Sequence changes in a nanobody modelled against a predicted transcriptional regulator from Corynebacterium

The target is a protein annotated as a predicted transcriptional regulator from Corynebacterium, and the sequence used may be a single domain of it. Proteins of this class control gene expression, typically by binding DNA.

Target sequence: MLSSKDLPIYQRKADLFKGLAHPYRIRALEIIATNNEVSVGQITKEMDLEASHVSQHLKVLRKFGLVSSQREGLVVYYRLTYPEVADFLKVSRSLLKRMAGEDA

The binder is a nanobody, a single antibody domain of 116 residues that meets its target mainly through three loops, CDR1, CDR2 and CDR3.

Starting nanobody sequence: QVQLQESGGGLVQAGGSLRLSCVASGRTDNIEAMVWFRQAPGKERKFVAAILGDKTEYAESVKGRFTISRDNAKNTVHLQMNSLKPEDTAVYYCHSRDARNGEKYWGKGTQVTVSS

Predicted starting complex, target first:
Amino acid sequence: MLSSKDLPIYQRKADLFKGLAHPYRIRALEIIATNNEVSVGQITKEMDLEASHVSQHLKVLRKFGLVSSQREGLVVYYRLTYPEVADFLKVSRSLLKRMAGEDA
Amino acid sequence: QVQLQESGGGLVQAGGSLRLSCVASGRTDNIEAMVWFRQAPGKERKFVAAILGDKTEYAESVKGRFTISRDNAKNTVHLQMNSLKPEDTAVYYCHSRDARNGEKYWGKGTQVTVSS
Repeated sequence: MLSSKDLPIYQRKADLFKGLAHPYRIRALEIIATNNEVSVGQITKEMDLEASHVSQHLKVLRKFGLVSSQREGLVVYYRLTYPEVADFLKVSRSLLKRMAGEDA
Repeated sequence: QVQLQESGGGLVQAGGSLRLSCVASGRTDNIEAMVWFRQAPGKERKFVAAILGDKTEYAESVKGRFTISRDNAKNTVHLQMNSLKPEDTAVYYCHSRDARNGEKYWGKGTQVTVSS
């Protein structure tokens, strides 16, 4: 059991969650997690947003190490860098369902 | 599952022309870009040209000589190869990827041989 005095690791964890903390970034992550490797064009189509907005959010996710990109010719593909990100999304859904029942 | 089938390769003299075709069949709903690669003996596959919607991209070595085009109604891509050089001798592969899951599709390749 790690002590709460491990502030540097807690700061890194907080920064990780800052990368997650936007509705459009969560939606992009779910598209990527569900579909393995997804083109930017497909993400943009599914999110129904302007390409520049999608690209800006993908840059943030990449900055925080949550996704990786690979270019093949004219197409850029995204994947989760770590499969554990999909687990965060699943656990957060489960928690929100329980919180809604417990807080009501 | 997507299947890619190239055609139009052959033997041609330097300065000549060939037109390659690639037909995509199967579950093509998520195919966005179509790409040509080539592989000379003992070398790695190299990018030649790509088409995505109205956008095209070419390797520097083929700019001005090769033209990629697409017939969306038939899921067919063409590579018009003009002013061929012996250096263009290679197996030419059609390539695409599924936009949603990244699965890679390759054709069997078509041989282009340019004699001097």

Residues are numbered sequentially along each chain, so the nanobody positions do not follow an antibody numbering scheme. The structures described here are computed models, and whether each change helps or harms binding is likewise a computed prediction that no experiment has tested.

In the starting model the nanobody covers a largely polar surface. The target contributes a loop from Asn35 to Ser39, the helix residues Gly41, Gln42 and Glu46, strand residues including Arg71, Glu72, Val75 and Tyr77, and a turn at Gly73 and Leu74. CDR3 does most of the work. Its Arg97 forms salt bridges with target Glu37 and Glu72 and lies against Tyr77, while Arg100 pairs with target Glu46 and rests on Asn35 and Gln42. The backbones of nanobody Ala99, Asn101 and Gly102 hydrogen-bond with the target loop, and His95 hydrogen-bonds to Glu72. In CDR1, Glu32 hydrogen-bonds to target Ser39. In CDR2, Ala50 and Leu52 cover Leu74, and Glu57 forms a salt bridge with Arg71. This design is the first parent; a mutant replaces it only when predicted to be better.

The p.Glu57Lys mutant, changed in CDR2, outperforms the parent in silico and becomes the new parent. Glu57 pairs with target Arg71 and touches Leu74. Lys57 gives up that salt bridge and lies along both Gly73 and Leu74, and the backbone hydrogen bond from nanobody Asn101 to target Asn36 is lost. The wider contact with the turn may contribute, but the contacts do not really explain a gain that comes at the cost of a salt bridge.

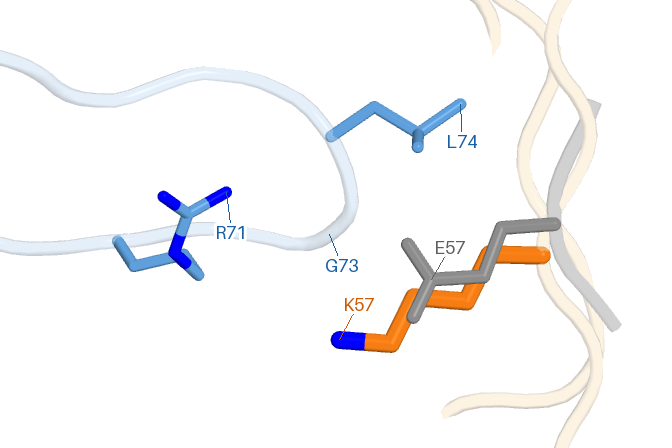
Close-up of p.Glu57Lys with target residues Arg71, Gly73 and Leu74; the old side chain is gray, the new one orange and the target's residues blue. Dashes in these pictures mark polar contacts in a single prediction; the description keeps to bonds found in a majority of the models.

In CDR3, the p.Ala99Met mutant underperforms in silico, and the parent stays. Ala99 contributes a backbone-to-backbone hydrogen bond with target Ser39. Met99 keeps it and adds side-chain contact with Gln42. A plausible reading is that a bulky nonpolar side chain gains little from a polar glutamine.

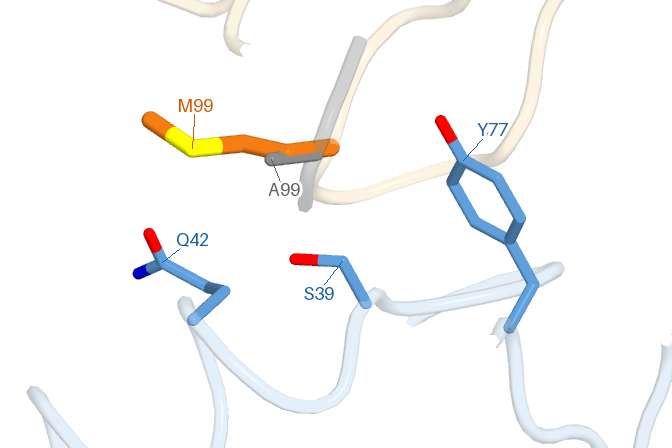
Close-up of p.Ala99Met with target residues Ser39, Gln42 and Tyr77.

The next mutant combines p.Arg97Tyr and p.Arg100Ser, both in CDR3, and is predicted to diminish binding by a large margin; the parent is kept. In the parent, Arg97 bridges target Glu37 and Glu72 and touches Tyr77, while Arg100 pairs with Glu46 and covers Asn35 and Gln42. With both replaced, the modelling does not settle on a reliable placement, so no new contacts can be read. The pair removes two positive charges that face target glutamates, which probably matters, but the two changes cannot be judged separately.

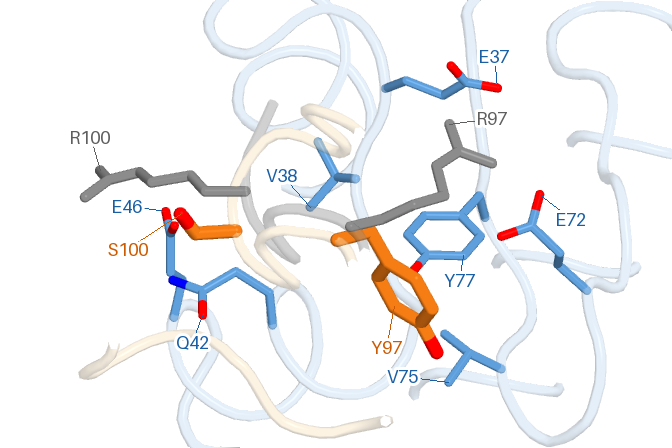
Close-up of p.Arg97Tyr and p.Arg100Ser, with the mutant laid onto the earlier design's pose, and target residues Glu37, Val38, Gln42, Glu46, Glu72, Val75 and Tyr77.

With p.Ala99Ser and p.Asn101Thr made together in CDR3, the mutant is predicted to boost binding and is carried forward as the parent. Ser99 retains the backbone pairing with target Ser39 and adds a hydrogen bond to Gln42. Thr101 retains the backbone pairing with Glu37 that Asn101 makes, and its backbone also hydrogen-bonds to Asn36. A small polar residue at 99 seems a natural partner for Gln42, though the gain belongs to the pair and cannot be divided between them.

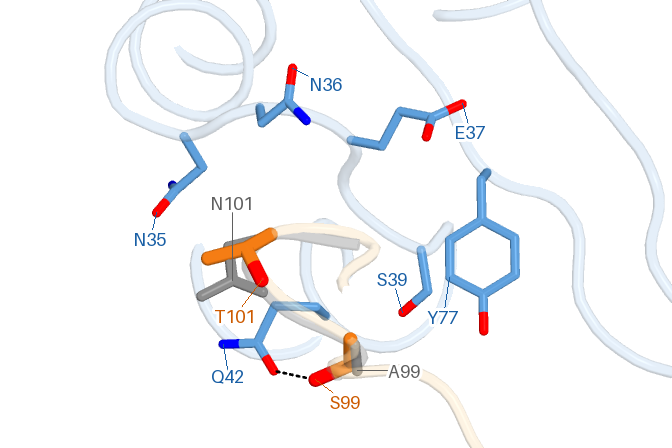
Close-up of p.Ala99Ser and p.Asn101Thr with target residues Asn35, Asn36, Glu37, Ser39, Gln42 and Tyr77.

The p.Glu32Asp mutant, in CDR1, falls far behind the parent in silico, and the parent is retained. The side chain of Glu32 hydrogen-bonds to target Ser39 and to the backbone of Gln42. Asp32 holds no steady contact with the target. Since the charge is unchanged, the likely cause is length: aspartate is one carbon shorter and apparently does not reach.

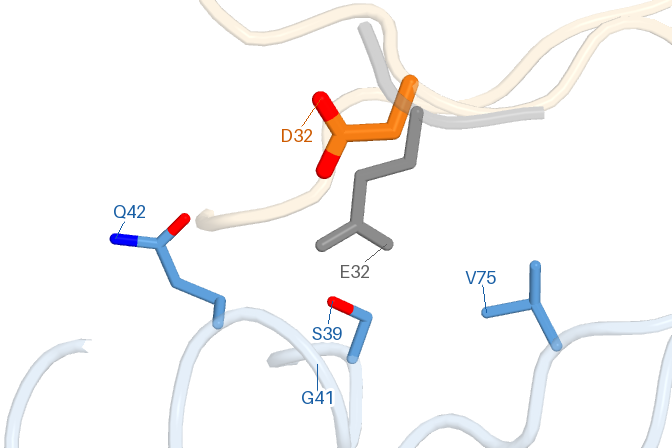
Close-up of p.Glu32Asp with target residues Ser39, Gly41, Gln42 and Val75.

For p.Arg100Met, in CDR3, predicted binding is about level with the parent, which remains in place. Arg100 forms a salt bridge with target Glu46 and lies over Asn35 and Gln42. Met100 cannot form the salt bridge but stays in contact with all three residues. Its long side chain may offset the lost charge by preserving that coverage.

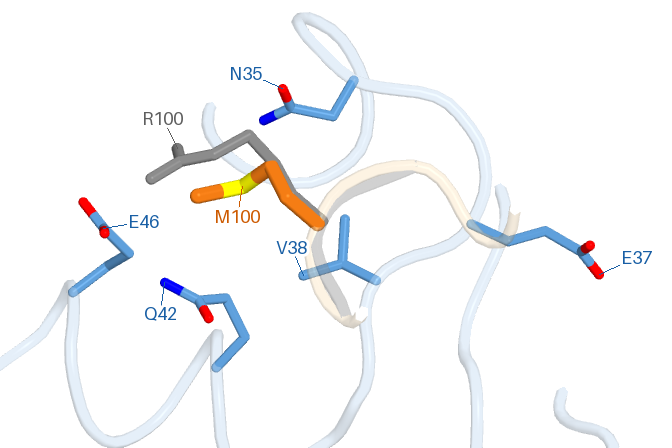
Close-up of p.Arg100Met with target residues Asn35, Glu37, Val38, Gln42 and Glu46.

At the same position, the p.Arg100Thr mutant is predicted to diminish binding, and the parent stays. Thr100 still touches target Asn35 and Gln42, and its backbone gains hydrogen bonds with the backbones of Asn36 and Glu37, but all contact with Glu46 is gone. The added backbone bonds evidently do not compensate in the prediction. The shorter side chain probably cannot span the distance to Glu46.

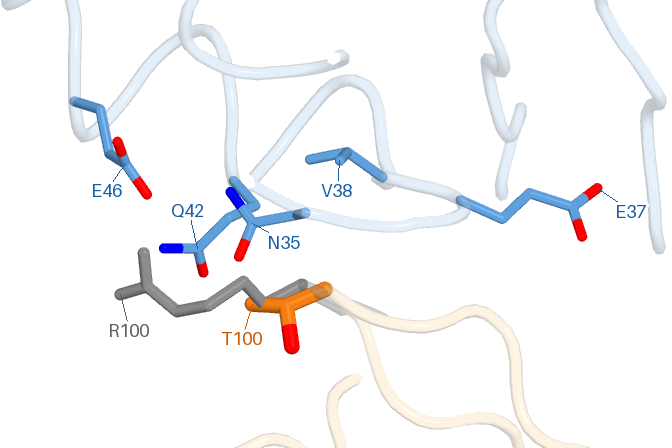
Close-up of p.Arg100Thr with target residues Asn35, Glu37, Val38, Gln42 and Glu46.

A mutant carrying p.Arg97Leu and p.Ser99Thr in CDR3 underperforms heavily in silico, leaving the parent unchanged. The parent's Arg97 bridges target Glu37 and Glu72 and also touches Tyr77, and its Ser99 bonds to Ser39 through the backbone and to Gln42. The model of the double mutant gives no dependable arrangement, so its contacts are unknown. Leucine cannot balance the charge of the two glutamates, a likely part of the problem, but the share due to Thr99 is unresolved.

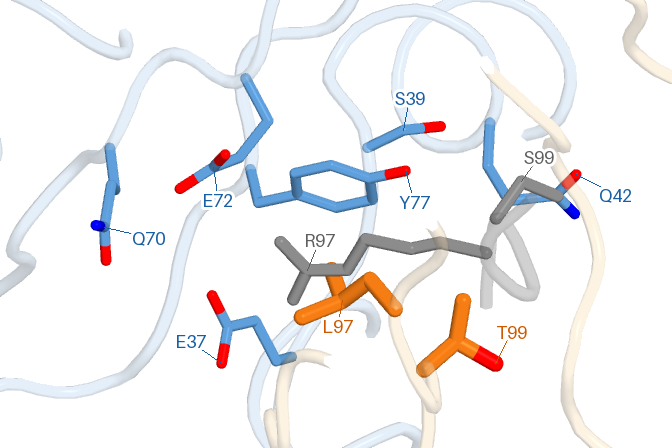
Close-up of p.Arg97Leu and p.Ser99Thr with target residues Glu37, Ser39, Gln42, Gln70, Glu72 and Tyr77.

Next, p.Glu32Phe in CDR1 is paired with p.Ser99Gly in CDR3, and this mutant is predicted to be far weaker than the parent, which is kept. In the parent, Glu32 hydrogen-bonds to target Ser39 and to the backbone of Gln42, and Ser99 also engages Ser39 and Gln42. Here too the predicted placement is too uncertain to interpret. Neither new side chain can form the hydrogen bonds of the one it replaces, which fits the result without showing which change costs more.

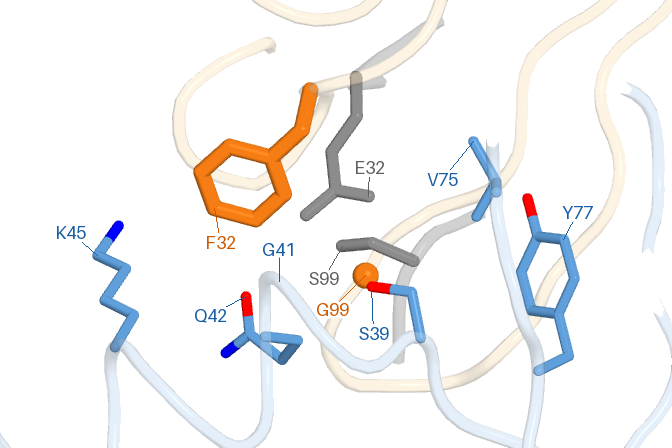
Close-up of p.Ser99Gly and p.Glu32Phe with target residues Ser39, Gly41, Gln42, Lys45, Val75 and Tyr77.

The p.Ala33Val mutant, in CDR1, underperforms the parent in silico and is not carried forward. Ala33 makes only marginal contact with target Val75, whereas Val33 rests firmly against it. Added contact between two nonpolar side chains would ordinarily look favorable, so the contacts do not account for this outcome.

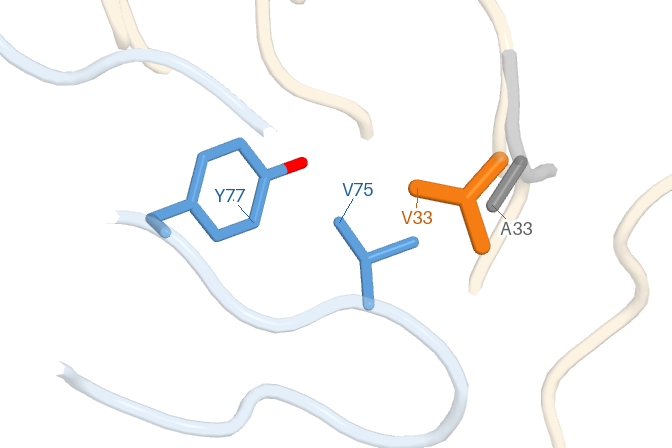
Close-up of p.Ala33Val with target residues Val75 and Tyr77.

In the p.Thr101Ala mutant, a CDR3 change, predicted binding drops sharply, and the parent stands. The backbone of Thr101 hydrogen-bonds to target Asn36 and pairs with the backbone of Glu37. Ala101 loses both and only grazes Asn35, Asn36 and Glu37, while nanobody Lys57 loses its contact with Gly73. Alanine has a backbone too, so the lost bonds suggest that the loop settles differently once the larger, polar side chain is gone.

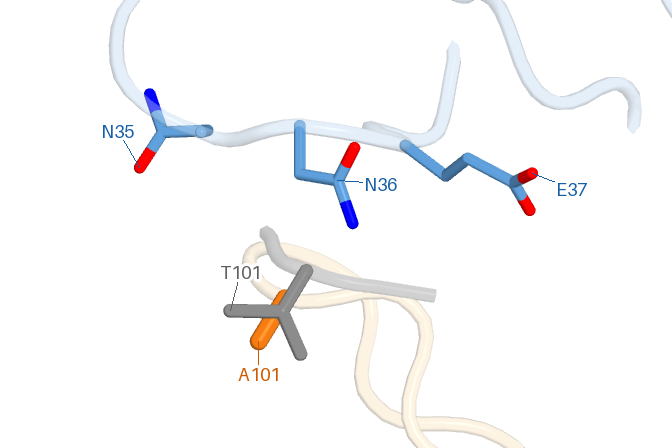
Close-up of p.Thr101Ala with target residues Asn35, Asn36 and Glu37.

The p.Ala33Gln mutant, in CDR1, outperforms the parent in silico by a wide margin and becomes the new parent. Where Ala33 has only slight contact with target Val75, the side chain of Gln33 hydrogen-bonds to the backbone of Glu72 and Leu74 and also lies against Val75. Nearby, the side chain of nanobody Lys57 gains a hydrogen bond to the backbone of Gly73, while Thr101 loses its backbone bond to Asn36. The likely advantage is polarity combined with length: glutamine can hydrogen-bond to the target backbone, which the side chains of alanine and valine cannot.

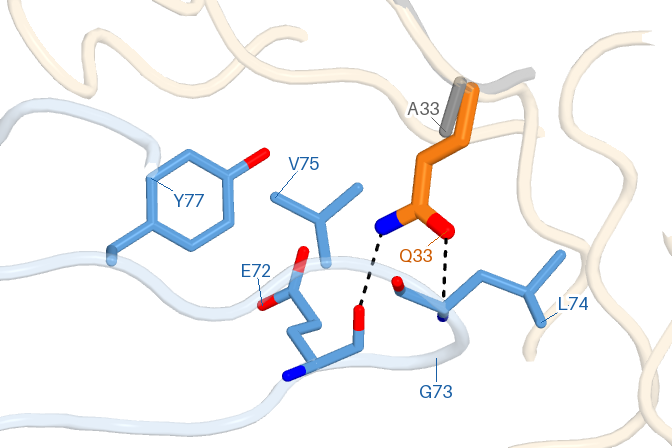
Close-up of p.Ala33Gln with target residues Glu72, Gly73, Leu74, Val75 and Tyr77.

Combining p.Leu52Ile in CDR2 with p.Arg97Gly in CDR3 gives a mutant that is predicted to diminish binding, so the parent is retained. Ile52 covers target Leu74 as Leu52 does. Gly97 loses the salt bridges with Glu37 and Glu72 and has only faint contact with Tyr77. Nanobody Lys104 forms salt bridges with the same two glutamates, but Lys55 and Lys57 lose contacts with Leu74 and Gly73. The substitute charge from Lys104 seems not to make up for the whole loss, although the two changes are not separated.

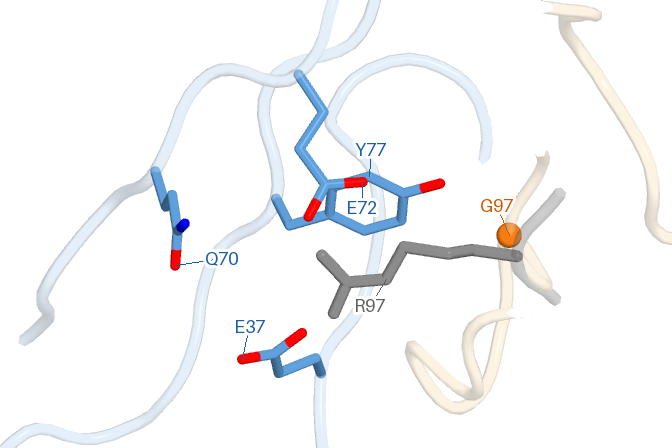
Close-up of p.Arg97Gly with target residues Glu37, Gln70, Glu72 and Tyr77.

The p.Lys55Arg mutant, in CDR2, is predicted to bind about as well as the parent, and the parent is kept. Both Lys55 and Arg55 lie against target Leu74, and the backbone bond from nanobody Thr101 to Asn36 reappears. Exchanging one long, positively charged side chain for another plausibly changes little.

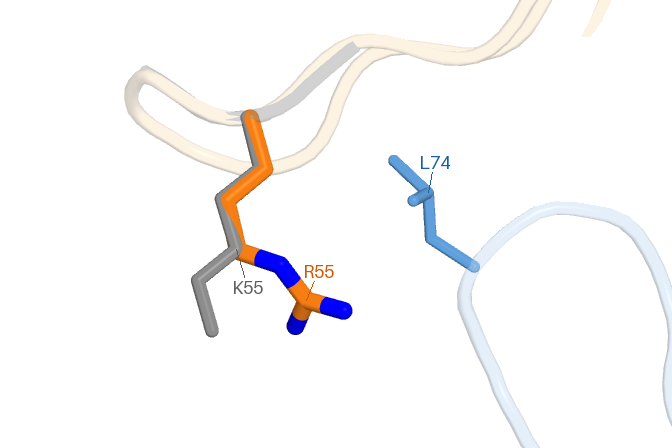
Close-up of p.Lys55Arg with target residue Leu74.

The p.Ser99Asp mutant, in CDR3, underperforms in silico, and the parent remains. Asp99 keeps the backbone pairing with target Ser39 and hydrogen-bonds to Tyr77, but loses the bond that Ser99 makes to Gln42. Elsewhere, Gln33 gains contact with Gly73 and Leu74, while Glu32 loses its bond to Ser39 and Lys55 its contact with Leu74. A further negative charge may be unwelcome near a surface that already presents Glu37, Glu46 and Glu72.

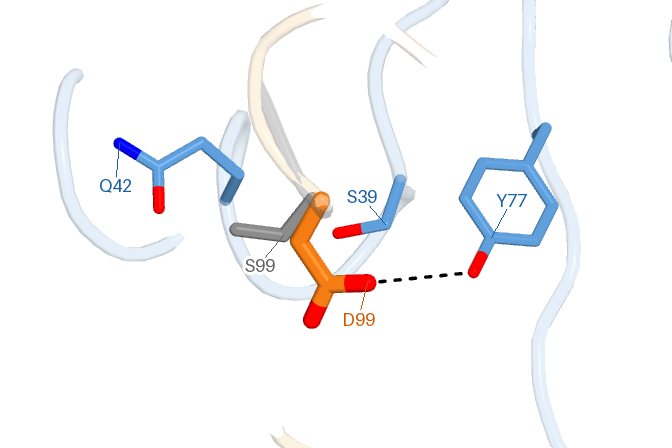
Close-up of p.Ser99Asp with target residues Ser39, Gln42 and Tyr77.

With p.Thr56Ile in CDR2, the mutant is computed to be roughly equal to the parent, which stays in place. Thr56 has only a slight contact with target Leu74, and so does Ile56. A side chain this peripheral probably has little influence.

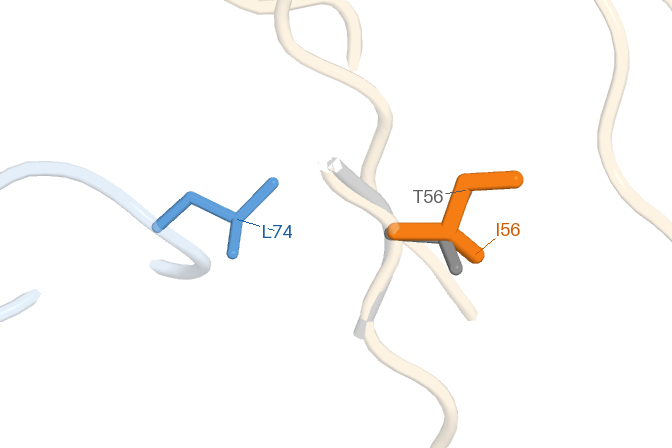
Close-up of p.Thr56Ile with target residue Leu74.

The mutant with p.Lys57Thr in CDR2 and p.Arg100Asn in CDR3 is predicted to diminish binding, and the parent is not replaced. Lys57 lies near target Arg71, a like charge, yet also hydrogen-bonds to the backbone of Gly73; Thr57 loses that bond but still touches Gly73 and Leu74. Asn100 hydrogen-bonds to Asn35 and keeps contact with Gln42, but gives up the salt bridge with Glu46. Both new side chains are shorter and uncharged, which may explain the lost interactions, though not which loss weighs more.

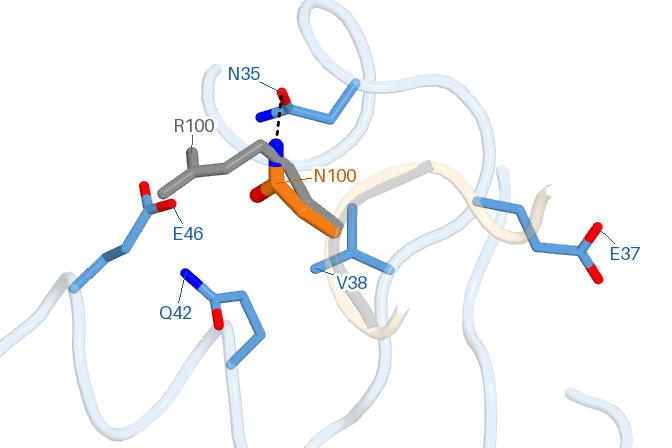
Close-up of p.Arg100Asn with target residues Asn35, Glu37, Val38, Gln42 and Glu46.

Two CDR3 changes, p.Arg97Tyr and p.Arg100His, form a mutant that underperforms by a large margin in silico; the parent is unchanged. Tyr97 hydrogen-bonds to the backbone of target Glu37 and touches Tyr77, but the salt bridges of Arg97 are gone. His100 has little more than a brush with Asn35. Nanobody Lys104 pairs with Glu37 and Glu72 and Ala50 reaches Gly73, yet Ser99 loses its bonds to Ser39 and Gln42, and Thr101 its pairing with Glu37. Losing both arginines probably disturbs the whole loop, with the individual contributions unknown.

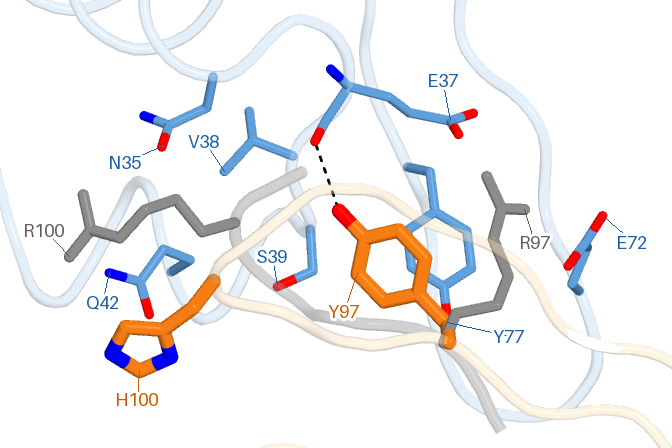
Close-up of p.Arg97Tyr and p.Arg100His with target residues Asn35, Glu37, Val38, Ser39, Gln42, Glu72 and Tyr77.

For p.Ser99Tyr, again in CDR3, the predicted loss of binding is large, and the parent is kept. Tyr99 lies against target Gln42 but loses both hydrogen bonds of Ser99, to Ser39 and to Gln42. Nanobody Arg100 also loses its contacts with Asn35 and Gln42, while Ala50 gains one with Gly73. The bulky aromatic ring probably crowds a place that suits a small residue.

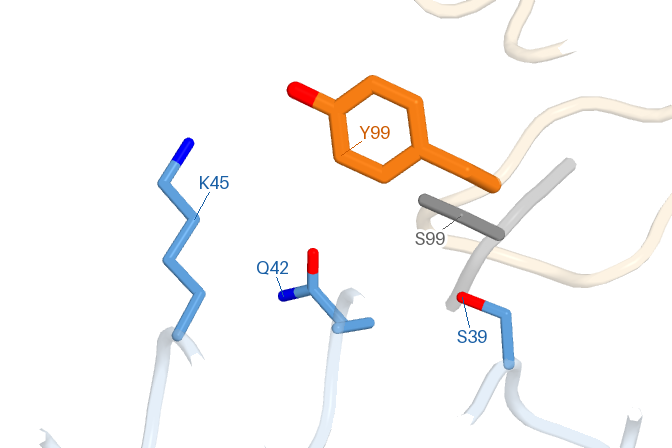
Close-up of p.Ser99Tyr with target residues Ser39, Gln42 and Lys45.

The best design overall is therefore the parent that carries p.Ala33Gln, p.Glu57Lys, p.Ala99Ser and p.Asn101Thr. It is predicted to bind far better than the starting nanobody.

Final nanobody sequence: QVQLQESGGGLVQAGGSLRLSCVASGRTDNIEQMVWFRQAPGKERKFVAAILGDKTKYAESVKGRFTISRDNAKNTVHLQMNSLKPEDTAVYYCHSRDSRTGEKYWGKGTQVTVSS

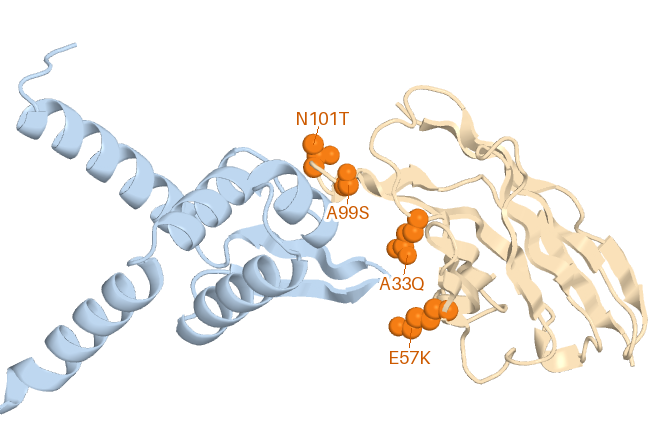
The whole final complex, with the target in pale blue, the nanobody in pale orange and the side chains that differ from the start as orange spheres.

Taken together, the predictions favor a binder that answers this polar, glutamate-rich surface with well-placed charge and hydrogen bonds. At nanobody position 97 they favor arginine, facing target Glu37 and Glu72; every replacement is predicted to be worse, though each is tested alongside another change. Position 100 calls for a long side chain that reaches Glu46: arginine and methionine come out about equal, while threonine is weaker, as are the mutants that place serine, asparagine or histidine there with a second change. Position 99 favors small, polar serine near Ser39 and Gln42, and methionine, aspartate and tyrosine are best avoided. Threonine suits position 101 and alanine does not, but the gains from Ser99 and Thr101 arrive together.

In CDR1, position 32 favors the full length of glutamate, and position 33 favors glutamine, which can bond to the target backbone at Glu72 and Leu74, over alanine or valine. In CDR2, lysine is preferred to glutamate at position 57, for reasons the contacts leave open; threonine there is tested only together with a change at 100. Positions 55 and 56 appear tolerant of the single replacements tried, so they offer less leverage. More contact is not a reliable guide by itself: valine at 33 and methionine at 99 both add it and are still predicted to bind less well.